The target is LYR motif-containing protein 9.

Target sequence: MGLSANGLRDSITTGRQLYKYLLRACKCLPSGASQHYRHSIKQSFKQHINETNPERIKEIIERSLEDADWVLKKYK

Starting antibody Fv, with heavy (HC) and light (LC) chains each numbered sequentially: VH: QVQLVQSGAEVKKPGASVKVSCKAFGYTFTDFYMHWVRQAPGQGLEWVGWIYPDSGETRYAQKFQGRVTMTRDTSISTAYMELSRLRSDDTAVYYCARELGFDVDDGGSWGQGTMVTVSS VL: DIQMTQSPSSVSASVGDRVTIACQASQYILFILNWYQQRPGKAPQLLIYKANELASGVPSRFSGSGSGTDFTLTINSLQPEDFATYYCQQDSNGRLTFGGGTKLEIK

Predicted starting complex, target first:
Amino acid sequence: MGLSANGLRDSITTGRQLYKYLLRACKCLPSGASQHYRHSIKQSFKQHINETNPERIKEIIERSLEDADWVLKKYK
Amino acid sequence: QVQLVQSGAEVKKPGASVKVSCKAFGYTFTDFYMHWVRQAPGQGLEWVGWIYPDSGETRYAQKFQGRVTMTRDTSISTAYMELSRLRSDDTAVYYCARELGFDVDDGGSWGQGTMVTVSS
Amino acid sequence: DIQMTQSPSSVSASVGDRVTIACQASQYILFILNWYQQRPGKAPQLLIYKANELASGVPSRFSGSGSGTDFTLTINSLQPEDFATYYCQQDSNGRLTFGGGTKLEIK
């Protein structure tokens, strides 16, 4: 089994990696939606930049990836 | 103008099934998820599930899994929700609601609601 | 599933008052937090989406704020037509939940 999209997502363990991944994913959206969700991603990053609890960081990453997948599915 | 028109009120006995329809106007029916939301008398809003009319894919709230079936007929732009093994606590107004648009200019749209009364 | 705890469950206020309604999520909300207004006998209508964006035609006295798990709806200078029940609603991974509602009564 080669590397899959799920395998790349499983390598995301920090807020910075999540932020970078989410911004790249937003480029798949039409320009109006892309701009709006980039704003939401920036606000989320600002809100969580200082989180230090490992379990909470994992939760934020997992939920953010699932939510992004859902948004992309609705608007692709 | 976007409009969702639902079928009329239903009175059912416990154990029966009900099928509510929701006909869509003024937009491309297959482009948007369609939600079903219910509201028991004097109570809040409760999400039942959604259908994506293009594919027929569905997702149901856990509470309704196994009792609800959502379908559609794309030739007449109509969504359906069928709830089986009805109980008195299924008495509610059932709404269809179109998912919000891309850059939400229309504020979404809800049907007028269908009252389903379950009584012995 | 994410539980949405809405407070207060009811509020009684006068025309011109400022009213704040809170909604707390049991888990983090990233993208989709909406507010609906439901007048007696009517279907709900979208008021605010993405936590702070006003839906088309909604008066500027309405505002939304918050992120993560804590969200608020504020009505500045309450009007008689604002008598309604207000619901927050989240969508995470295609599973929606609503808050329990806040009934706003005009004195």
């Amino acid at each position: 089994m080669g590397l899959s999209a799920n395998g790349l997502r499983d390598s995301i363990t920090t807020g910075r990696q999540l932020y970078k991944y989410l911004l790249r994913a937003c480029k798949c959206l039409p320009s109006g939606a892309s701009q709006h969700y980039r704003h939401s991603i920036k606000q989320s990053f600002k809100q969580h930049i200082n989180e230090t609890n490992p379990e909470r960081i994992k939760e934020i990453i997992e939920r953010s990836l699932e939510d992004a997948d859902w948004v992309l599915k609705k608007y692709k | 103008q976007v409009q969702l028109v639902q079928s009329g009120a239903e009175v059912k006995k416990p154990g029966a099934s009900v099928k509510v329809s929701c006909k869509a106007f003024g937009y491309t029916f297959t482009d948007f998820y369609m939600h079903w939301v219910r509201q028991a008398p004097g109570q809040g809003l409760e999400w039942v599930g959604w259908i994506y009319p293009d594919s027929g894919e569905t997702r149901y709230a856990q509470k309704f899994q196994g009792r609800v079936t959502m379908t559609r007929d794309t030739s007449i732009s109509t969504a359906y929700m069928e709830l089986s093994r009805l109980r008195s606590d299924d008495t509610a107004v059932y709404y269809c609601a179109r998912e919000l648009g891309f850059d939400v200019d229309d504020g979404g749209s809800w049907g007028q609601g269908t009252m389903v009364t379950v009584s012995s | 599933d994410i539980q949405m705890t809405q407070s207060p469950s009811s509020v009684s206020a006068s025309v011109g008052d400022r009213v704040t309604i809170a909604c707390q999520a049991s888990q983090y909300i990233l993208f989709i937090l909406n507010w609906y207004q439901q007048r007696p006998g009517k279907a709900p209508q979208l008021l605010i989406y993405k936590a702070n964006e006003l839906a088309s035609g909604v008066p500027s006295r309405f505002s939304g704020s918050g992120s993560g798990t804590d969200f608020t709806l504020t009505i500045n200078s309450l009007q008689p037509e604002d008598f309604a029940t207000y619901y927050c609603q989240q969508d995470s991974n295609g599973r929606l939940t609503f808050g329990g509602g806040t009934k706003l009564e005009i004195k």

All structures and binding effects here are computed rather than measured, so they may be mistaken.

## Step 1: Two new charges

What happens with HC Gly101→Asp and LC Gln27→Lys? The pair ranks higher than the start and becomes the baseline, the design that the next changes build on. LC Lys27 packs against the target's Arg63, where glutamine made a hydrogen bond, while HC Asp101 finds no steady partner. Nearby, LC Tyr28 and LC Leu30 gain contacts with target Arg63 and Asp67, respectively, though some contacts elsewhere disappear. The first LC loop may be settling in better, but this step cannot credit either change alone.

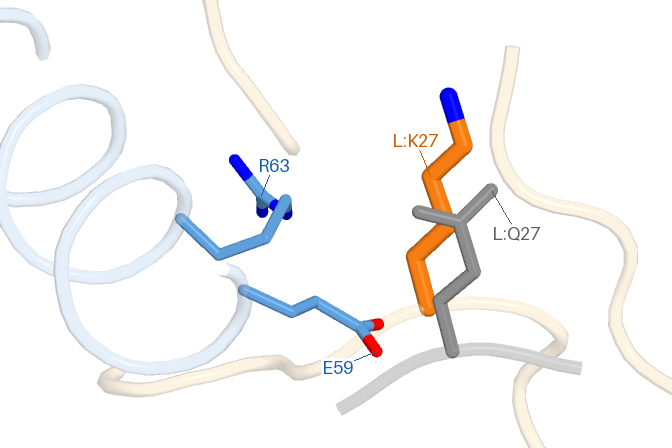
LC Gln27→Lys beside target Glu59 and Arg63, with the old side chain in gray, the new in orange and target residues in blue. Only one of the repeated predictions is pictured each time, with dashes for its possible hydrogen bonds; the discussion ignores those that don't recur across predictions.

## Step 2: The first and third LC loops

How does the baseline take LC Lys27→Gln, LC Asp91→Ser and LC Ser92→Leu? It is expected to become a much weaker binder, so the changes are dropped. No reliable pose emerges. In the baseline, LC Asp91 forms a salt bridge with target Lys74 and a hydrogen bond with Trp70, while LC Ser92 bonds to target Arg63. Serine lacks the charge for that bridge and leucine lacks a hydroxyl, so either could contribute, as could the reversal at LC position 27.

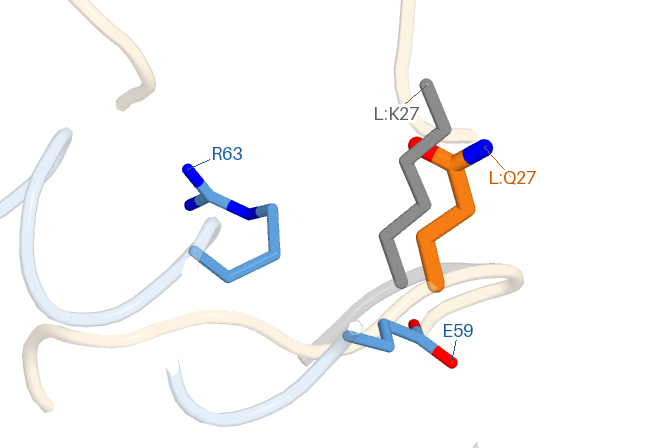
LC Lys27→Gln, overlaid on the earlier pose, near target Glu59 and Arg63.

## Step 3: A shorter acid

Does HC Glu99→Asp make a difference? Yes: it is expected to give a stronger binder, and it joins the baseline. Both acids form a salt bridge with target Lys74, so the contacts alone do not explain the gain. Aspartate is one carbon shorter and may hold its charge in place with less flexibility.

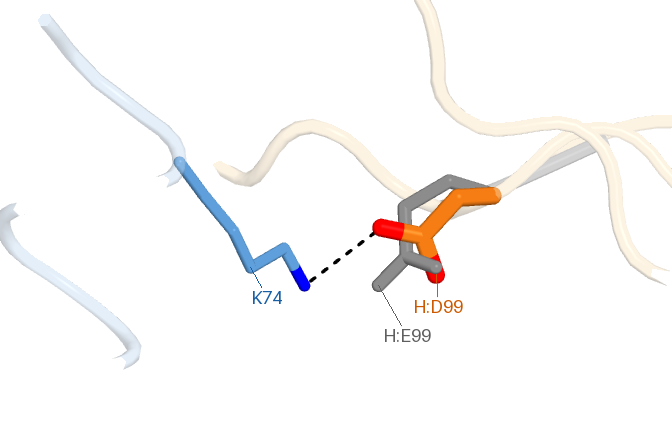
HC Glu99→Asp next to target Lys74.

## Step 4: Amides for charges

What about LC Lys27→Gln together with LC Glu53→Asn? This variant ranks far lower, and the baseline stays. LC position 53 only grazes target His36 with either side chain. LC Gln27 recovers its hydrogen bond to target Arg63, but LC Tyr28 and LC Leu30 lose backbone hydrogen bonds to target Glu59 and Asp67. The third LC loop gains bonds to that same aspartate, apparently too little to offset a loosened first loop.

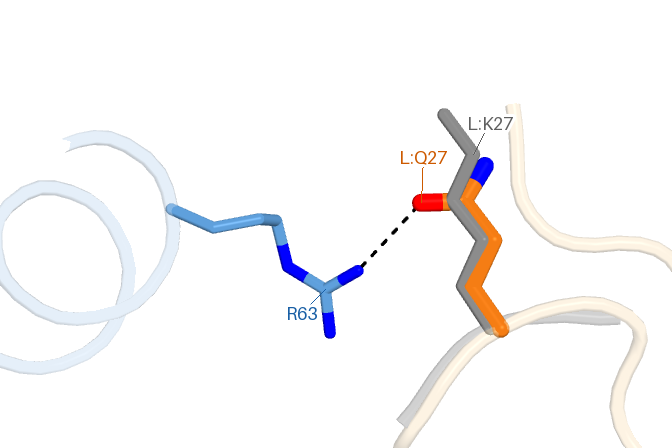
LC Lys27→Gln near target Arg63, with the old binder overlaid on the new pose.

## Step 5: Back to glycine

Does HC Asp101→Gly matter on its own? The design ranks about the same, so the baseline keeps aspartate. In the current model, that residue hydrogen-bonds to target Tyr75, which glycine only brushes. The bond seems to be worth little, which suggests that LC Lys27 is the more useful half of step 1.

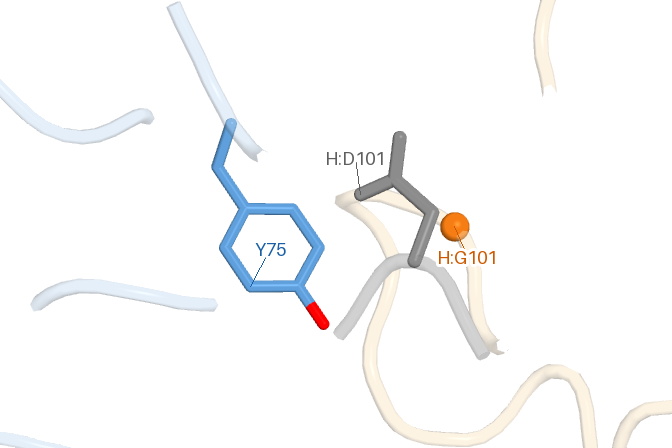
HC Asp101→Gly beside target Tyr75.

## Step 6: Two rings and an acid

Where do HC Phe102→Trp, LC Tyr28→Glu and LC Glu53→Gln leave the design? It ranks lower, and none is kept. LC Glu28 gains a salt bridge to target Arg56 but lacks tyrosine's hydrogen bonds to Ser44 and Glu59. HC Trp102 spreads across target Gly32, Ala33, His36 and Tyr75 while giving up Tyr37, and LC Gln53 makes no lasting contact. The new interactions apparently fail to repay the lost ones, though no single change can be blamed.

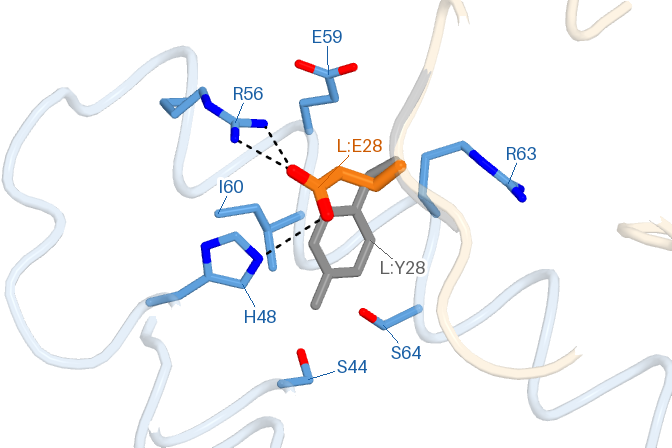
LC Tyr28→Glu among target Ser44, His48, Arg56, Glu59, Ile60 and Arg63.

## Step 7: Moving a phenylalanine

What comes of HC Phe102→Arg, LC Leu30→Phe and LC Phe31→Met? The expected result is a weaker binder, leaving the baseline in place. LC Phe30 keeps leucine's contacts and adds target Ile41 and Ser44, but LC Met31 loses the old ring's hold on target Ser40 and Ile41. HC Arg102 stays with target Tyr75 and loses Tyr37. Extra bulk at one position may not replace a well-seated ring next door, although the HC change could also carry a cost.

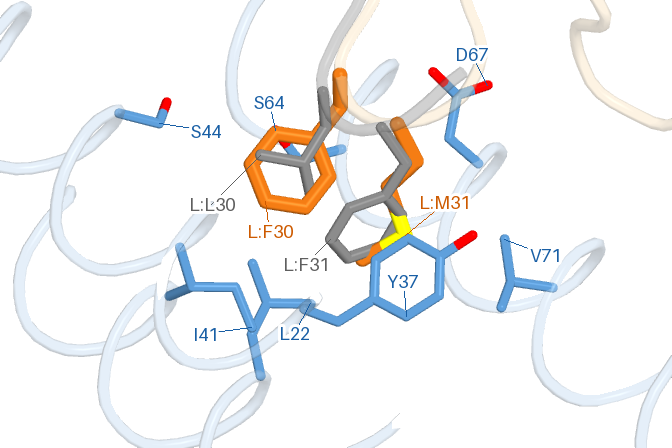
LC Leu30→Phe and LC Phe31→Met with target Leu22, Tyr37, Ile41, Ser44, Ser64, Asp67 and Val71.

## Step 8: The third HC loop

Do HC Leu100→Pro and HC Gly107→Gln shift the ranking? It stays essentially level, and neither is carried forward. HC Leu100 only skims target Lys74, and HC Gly107 has no stable contact with the target. Neither replacement makes one, which probably explains why such different side chains have so little effect.

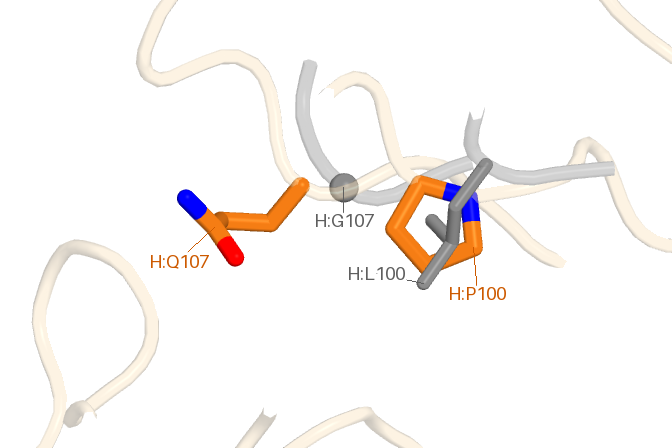
HC Leu100→Pro and HC Gly107→Gln, with no target residue close enough to show.

## Step 9: Glycine, proline and asparagine

How do HC Asp101→Gly, HC Phe102→Pro and LC Glu53→Asn fare together? They rank higher, and all three enter the baseline. HC Pro102 rests against target Pro30 and Tyr75, while HC Leu100 and HC Gly101 make backbone hydrogen bonds to that tyrosine. A flexible glycine beside a rigid proline may shape the loop to suit this surface.

LC Asn53 now packs against target His36 and hydrogen-bonds to it. It hardly reaches that residue in step 4, so its role appears to depend on the rest of the design. The credit belongs to the combination.

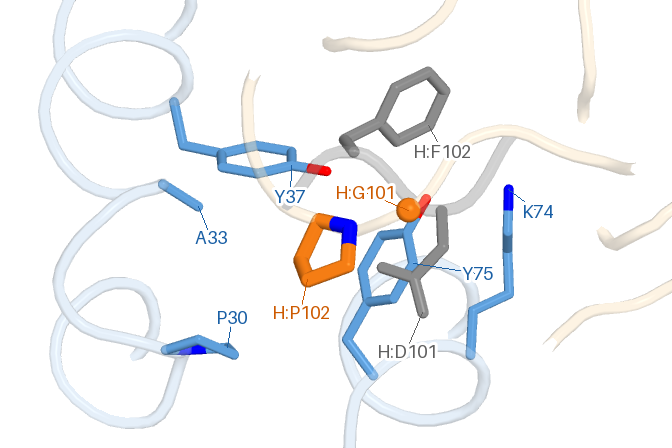
HC Phe102→Pro and HC Asp101→Gly near target Pro30, Ala33, Tyr37, Lys74 and Tyr75.

## Step 10: Valine for tyrosine

What does LC Tyr28→Val do alone? A much weaker binder is expected, so tyrosine stays. It hydrogen-bonds to target Ser44 and Gln47, lies against Ile60 and Arg63, and makes backbone bonds to Glu59 and Arg63. Valine manages only glancing contacts, and LC Leu30 also loses touch with target Leu22. A short, branched side chain seems unable to replace tyrosine's reach, flat surface and polar tip.

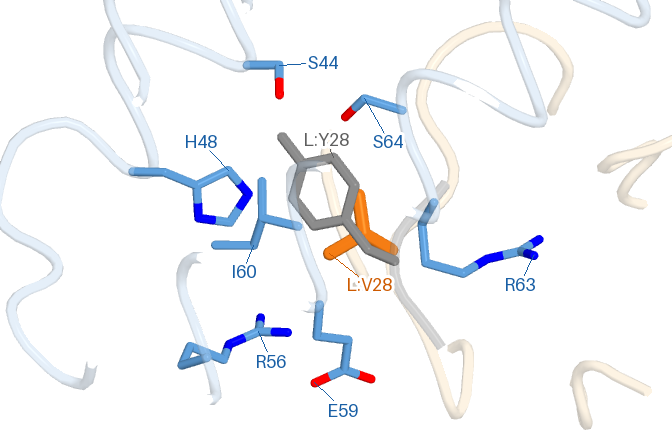
LC Tyr28→Val among target Ser44, His48, Arg56, Glu59, Ile60 and Arg63.

## Step 11: Larger side chains

What is the effect of HC Pro102→Tyr, LC Lys50→Trp and LC Ser92→Arg? The trio ranks far lower and is set aside. LC Arg92 gains a salt bridge to target Glu66, but replaces a hydrogen bond to Arg63 with a nearby positive charge. LC Lys27 now sits close to that arginine too, making repulsion a plausible cost.

LC Trp50 gains target Ala33 and Ser40 but loses Tyr37. HC Tyr102 keeps proline's partners, yet HC Leu100 and HC Asp103 lose their hydrogen bonds to target Tyr75 and Ala33, so the damage may be spread across several loops.

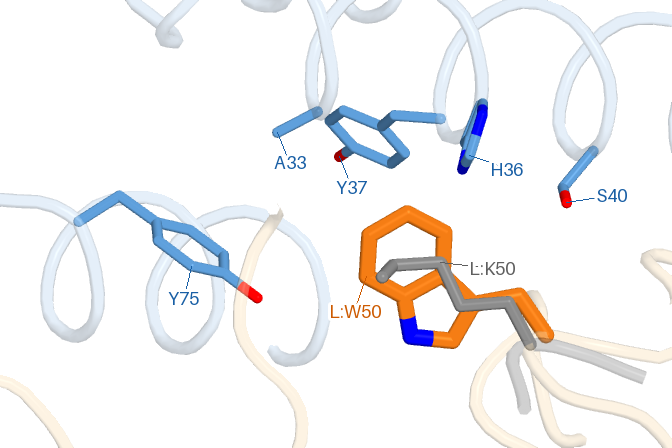
LC Lys50→Trp with target Ala33, His36, Tyr37, Ser40 and Tyr75.

## Step 12: Two serines and a histidine

How does the design respond to HC Asp99→Ser, HC Gly101→Ser and LC Phe31→His? It ranks far below the baseline, which is retained. Without a trustworthy pose, only the old contacts offer clues. HC Ser99 cannot supply the salt bridge to target Lys74. LC Phe31 nestles among target Tyr37, Ser40, Ile41, Asp67, Ala68 and Val71, a largely nonpolar patch that probably suits the smaller, more polar histidine less well.

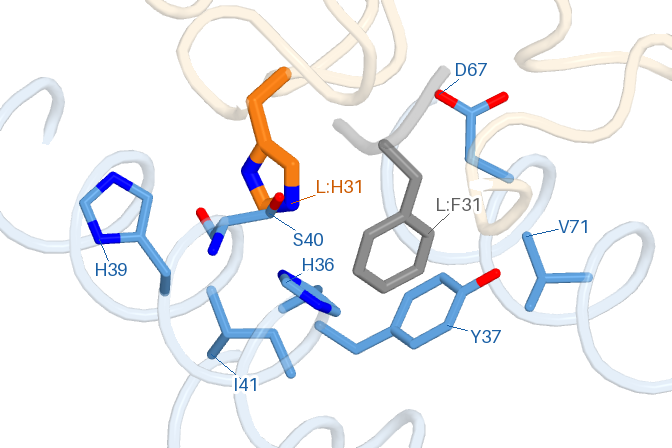
LC Phe31→His, overlaid on the earlier pose, near target Tyr37, Ser40, Ile41, Asp67 and Val71.

## Step 13: Within the first LC loop

What follows from LC Ile29→Tyr and LC Phe31→Met? This design is expected to be a far weaker binder and is not kept. LC Tyr29 engages target Glu59 and Arg63, whereas isoleucine hardly meets the target. LC Met31, however, loses all of phenylalanine's packing and makes only a backbone hydrogen bond to target His36. Its neighbors cover part of the vacated patch, while the third HC loop loses contacts. As in step 7, the missing ring is a likely cause, though it is not tested alone.

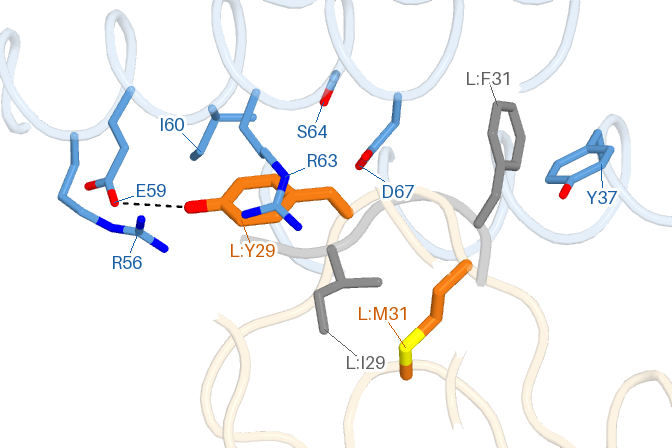
LC Phe31→Met and LC Ile29→Tyr with target Tyr37, Glu59, Arg63 and Asp67.

## Step 14: Tyrosine for leucine

Does LC Leu30→Tyr help or hurt? It ranks much lower, so leucine remains. LC Leu30 fits against target Leu22, Ser64 and Asp67, with a backbone hydrogen bond to the last, but the variant cannot be placed with confidence. Phenylalanine does find room here in step 7, alongside other changes, so size alone may not be the problem. Tyrosine's hydroxyl, or crowding beside LC Phe31, could be responsible.

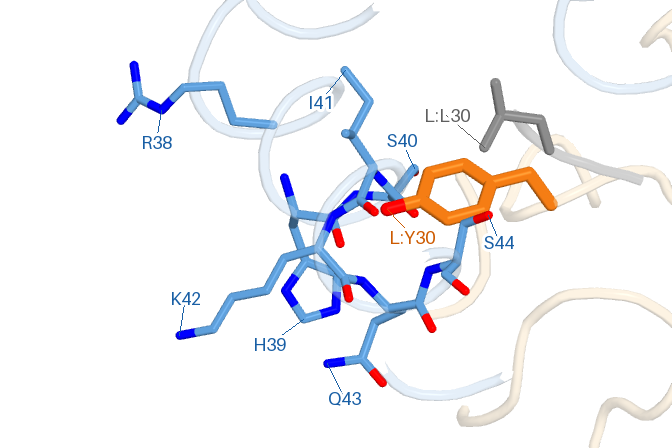
LC Leu30→Tyr, overlaid on the earlier pose, beside the target stretch from Arg38 to Ser44.

## Step 15: Arginine and isoleucine

What if LC Lys27→Arg is paired with LC Asp91→Ile? The prediction is a much weaker binder, and the baseline holds. There is no dependable pose to inspect. Arginine preserves the charge of the lysine that lies against target Arg63. Isoleucine is the more drastic swap and the likelier cause, since its side chain can neither hydrogen-bond to target Trp70 nor pair with Lys74.

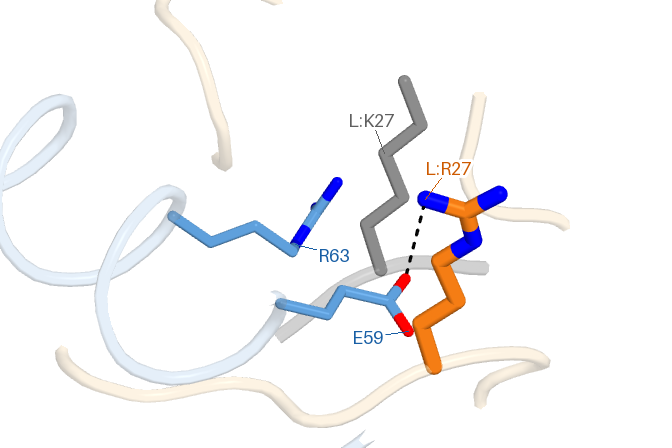
LC Lys27→Arg near target Glu59 and Arg63.

## Step 16: Around the target's tryptophan

How do HC Tyr33→Phe and LC Asp91→Ile compare with the baseline? They rank far lower and are discarded. Both original residues touch target Trp70 and Lys74, and the variant's placement is uncertain. Phenylalanine retains the ring and sheds only a hydroxyl, so suspicion again falls on losing LC Asp91, although the HC change is not cleared.

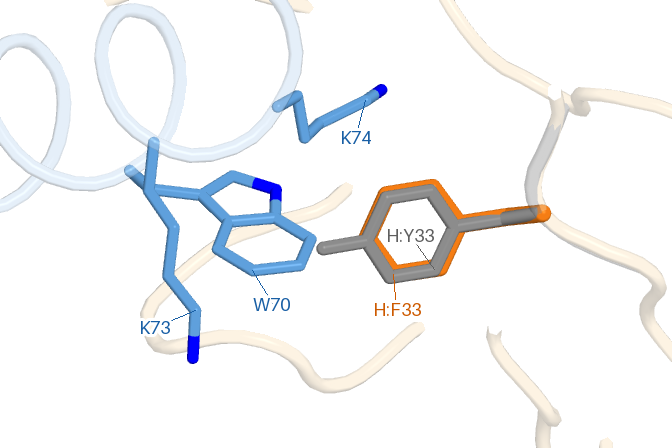
HC Tyr33→Phe, overlaid on the earlier pose, with target Trp70, Lys73 and Lys74.

## Step 17: Lysine, tyrosine and serine

What do HC Asp99→Lys, LC Asp91→Tyr and LC Gly94→Ser produce? The variant is expected to be a much weaker binder, and none is adopted. No convincing pose is found. LC Gly94 only grazes target Trp70, but both aspartates form salt bridges with target Lys74. Removing them and putting a positive charge in place of one plausibly turns attraction into repulsion.

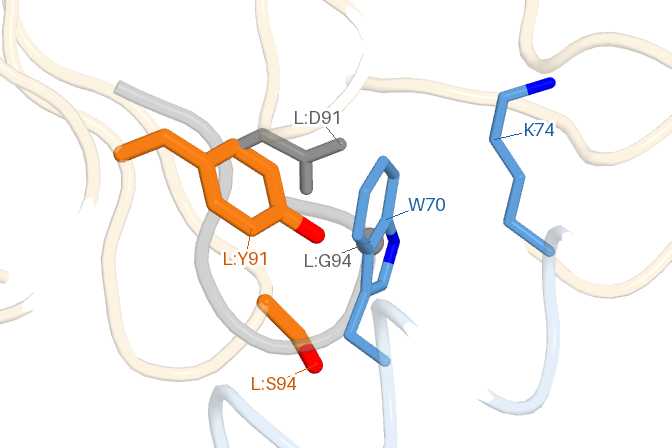
LC Asp91→Tyr and LC Gly94→Ser beside target Trp70 and Lys74.

## What the predictions favor

The best design overall comes from step 9. It ranks far higher than the start, and its interface is predicted with moderate confidence. It carries HC Glu99→Asp, HC Phe102→Pro, LC Gln27→Lys and LC Glu53→Asn, with HC position 101 back at glycine.

Final sequence: VH: QVQLVQSGAEVKKPGASVKVSCKAFGYTFTDFYMHWVRQAPGQGLEWVGWIYPDSGETRYAQKFQGRVTMTRDTSISTAYMELSRLRSDDTAVYYCARDLGPDVDDGGSWGQGTMVTVSS VL: DIQMTQSPSSVSASVGDRVTIACQASKYILFILNWYQQRPGKAPQLLIYKANNLASGVPSRFSGSGSGTDFTLTINSLQPEDFATYYCQQDSNGRLTFGGGTKLEIK

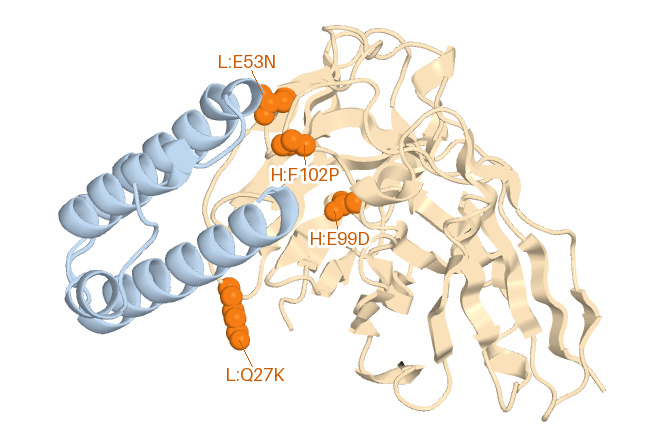
The whole final complex, with the target in pale blue, the binder in pale orange and side chains that differ from the start as orange spheres.

The predictions favor a first LC loop fitted closely to the target's helices. The clearest evidence, from single changes, supports a long, polar-tipped ring at LC Tyr28 and a moderately sized nonpolar side chain at LC Leu30. Combined changes also point to the nonpolar ring of LC Phe31 and to lysine over glutamine at LC position 27.

Around target Trp70 and Lys74, they favor two short acids, HC Asp99 and LC Asp91, with HC Tyr33 and HC Trp50 providing aromatic packing. Small polar residues appear to suit LC position 92, facing target Arg63, and LC position 53, facing target His36. The latter is favored as asparagine in combination with HC Gly101 and HC Pro102, which meet target Tyr75.

The changes to avoid, on these predictions, are removing the acids around target Lys74, crowding more positive charge against target Arg63, replacing the rings at LC positions 28 and 31, and putting tyrosine at LC position 30.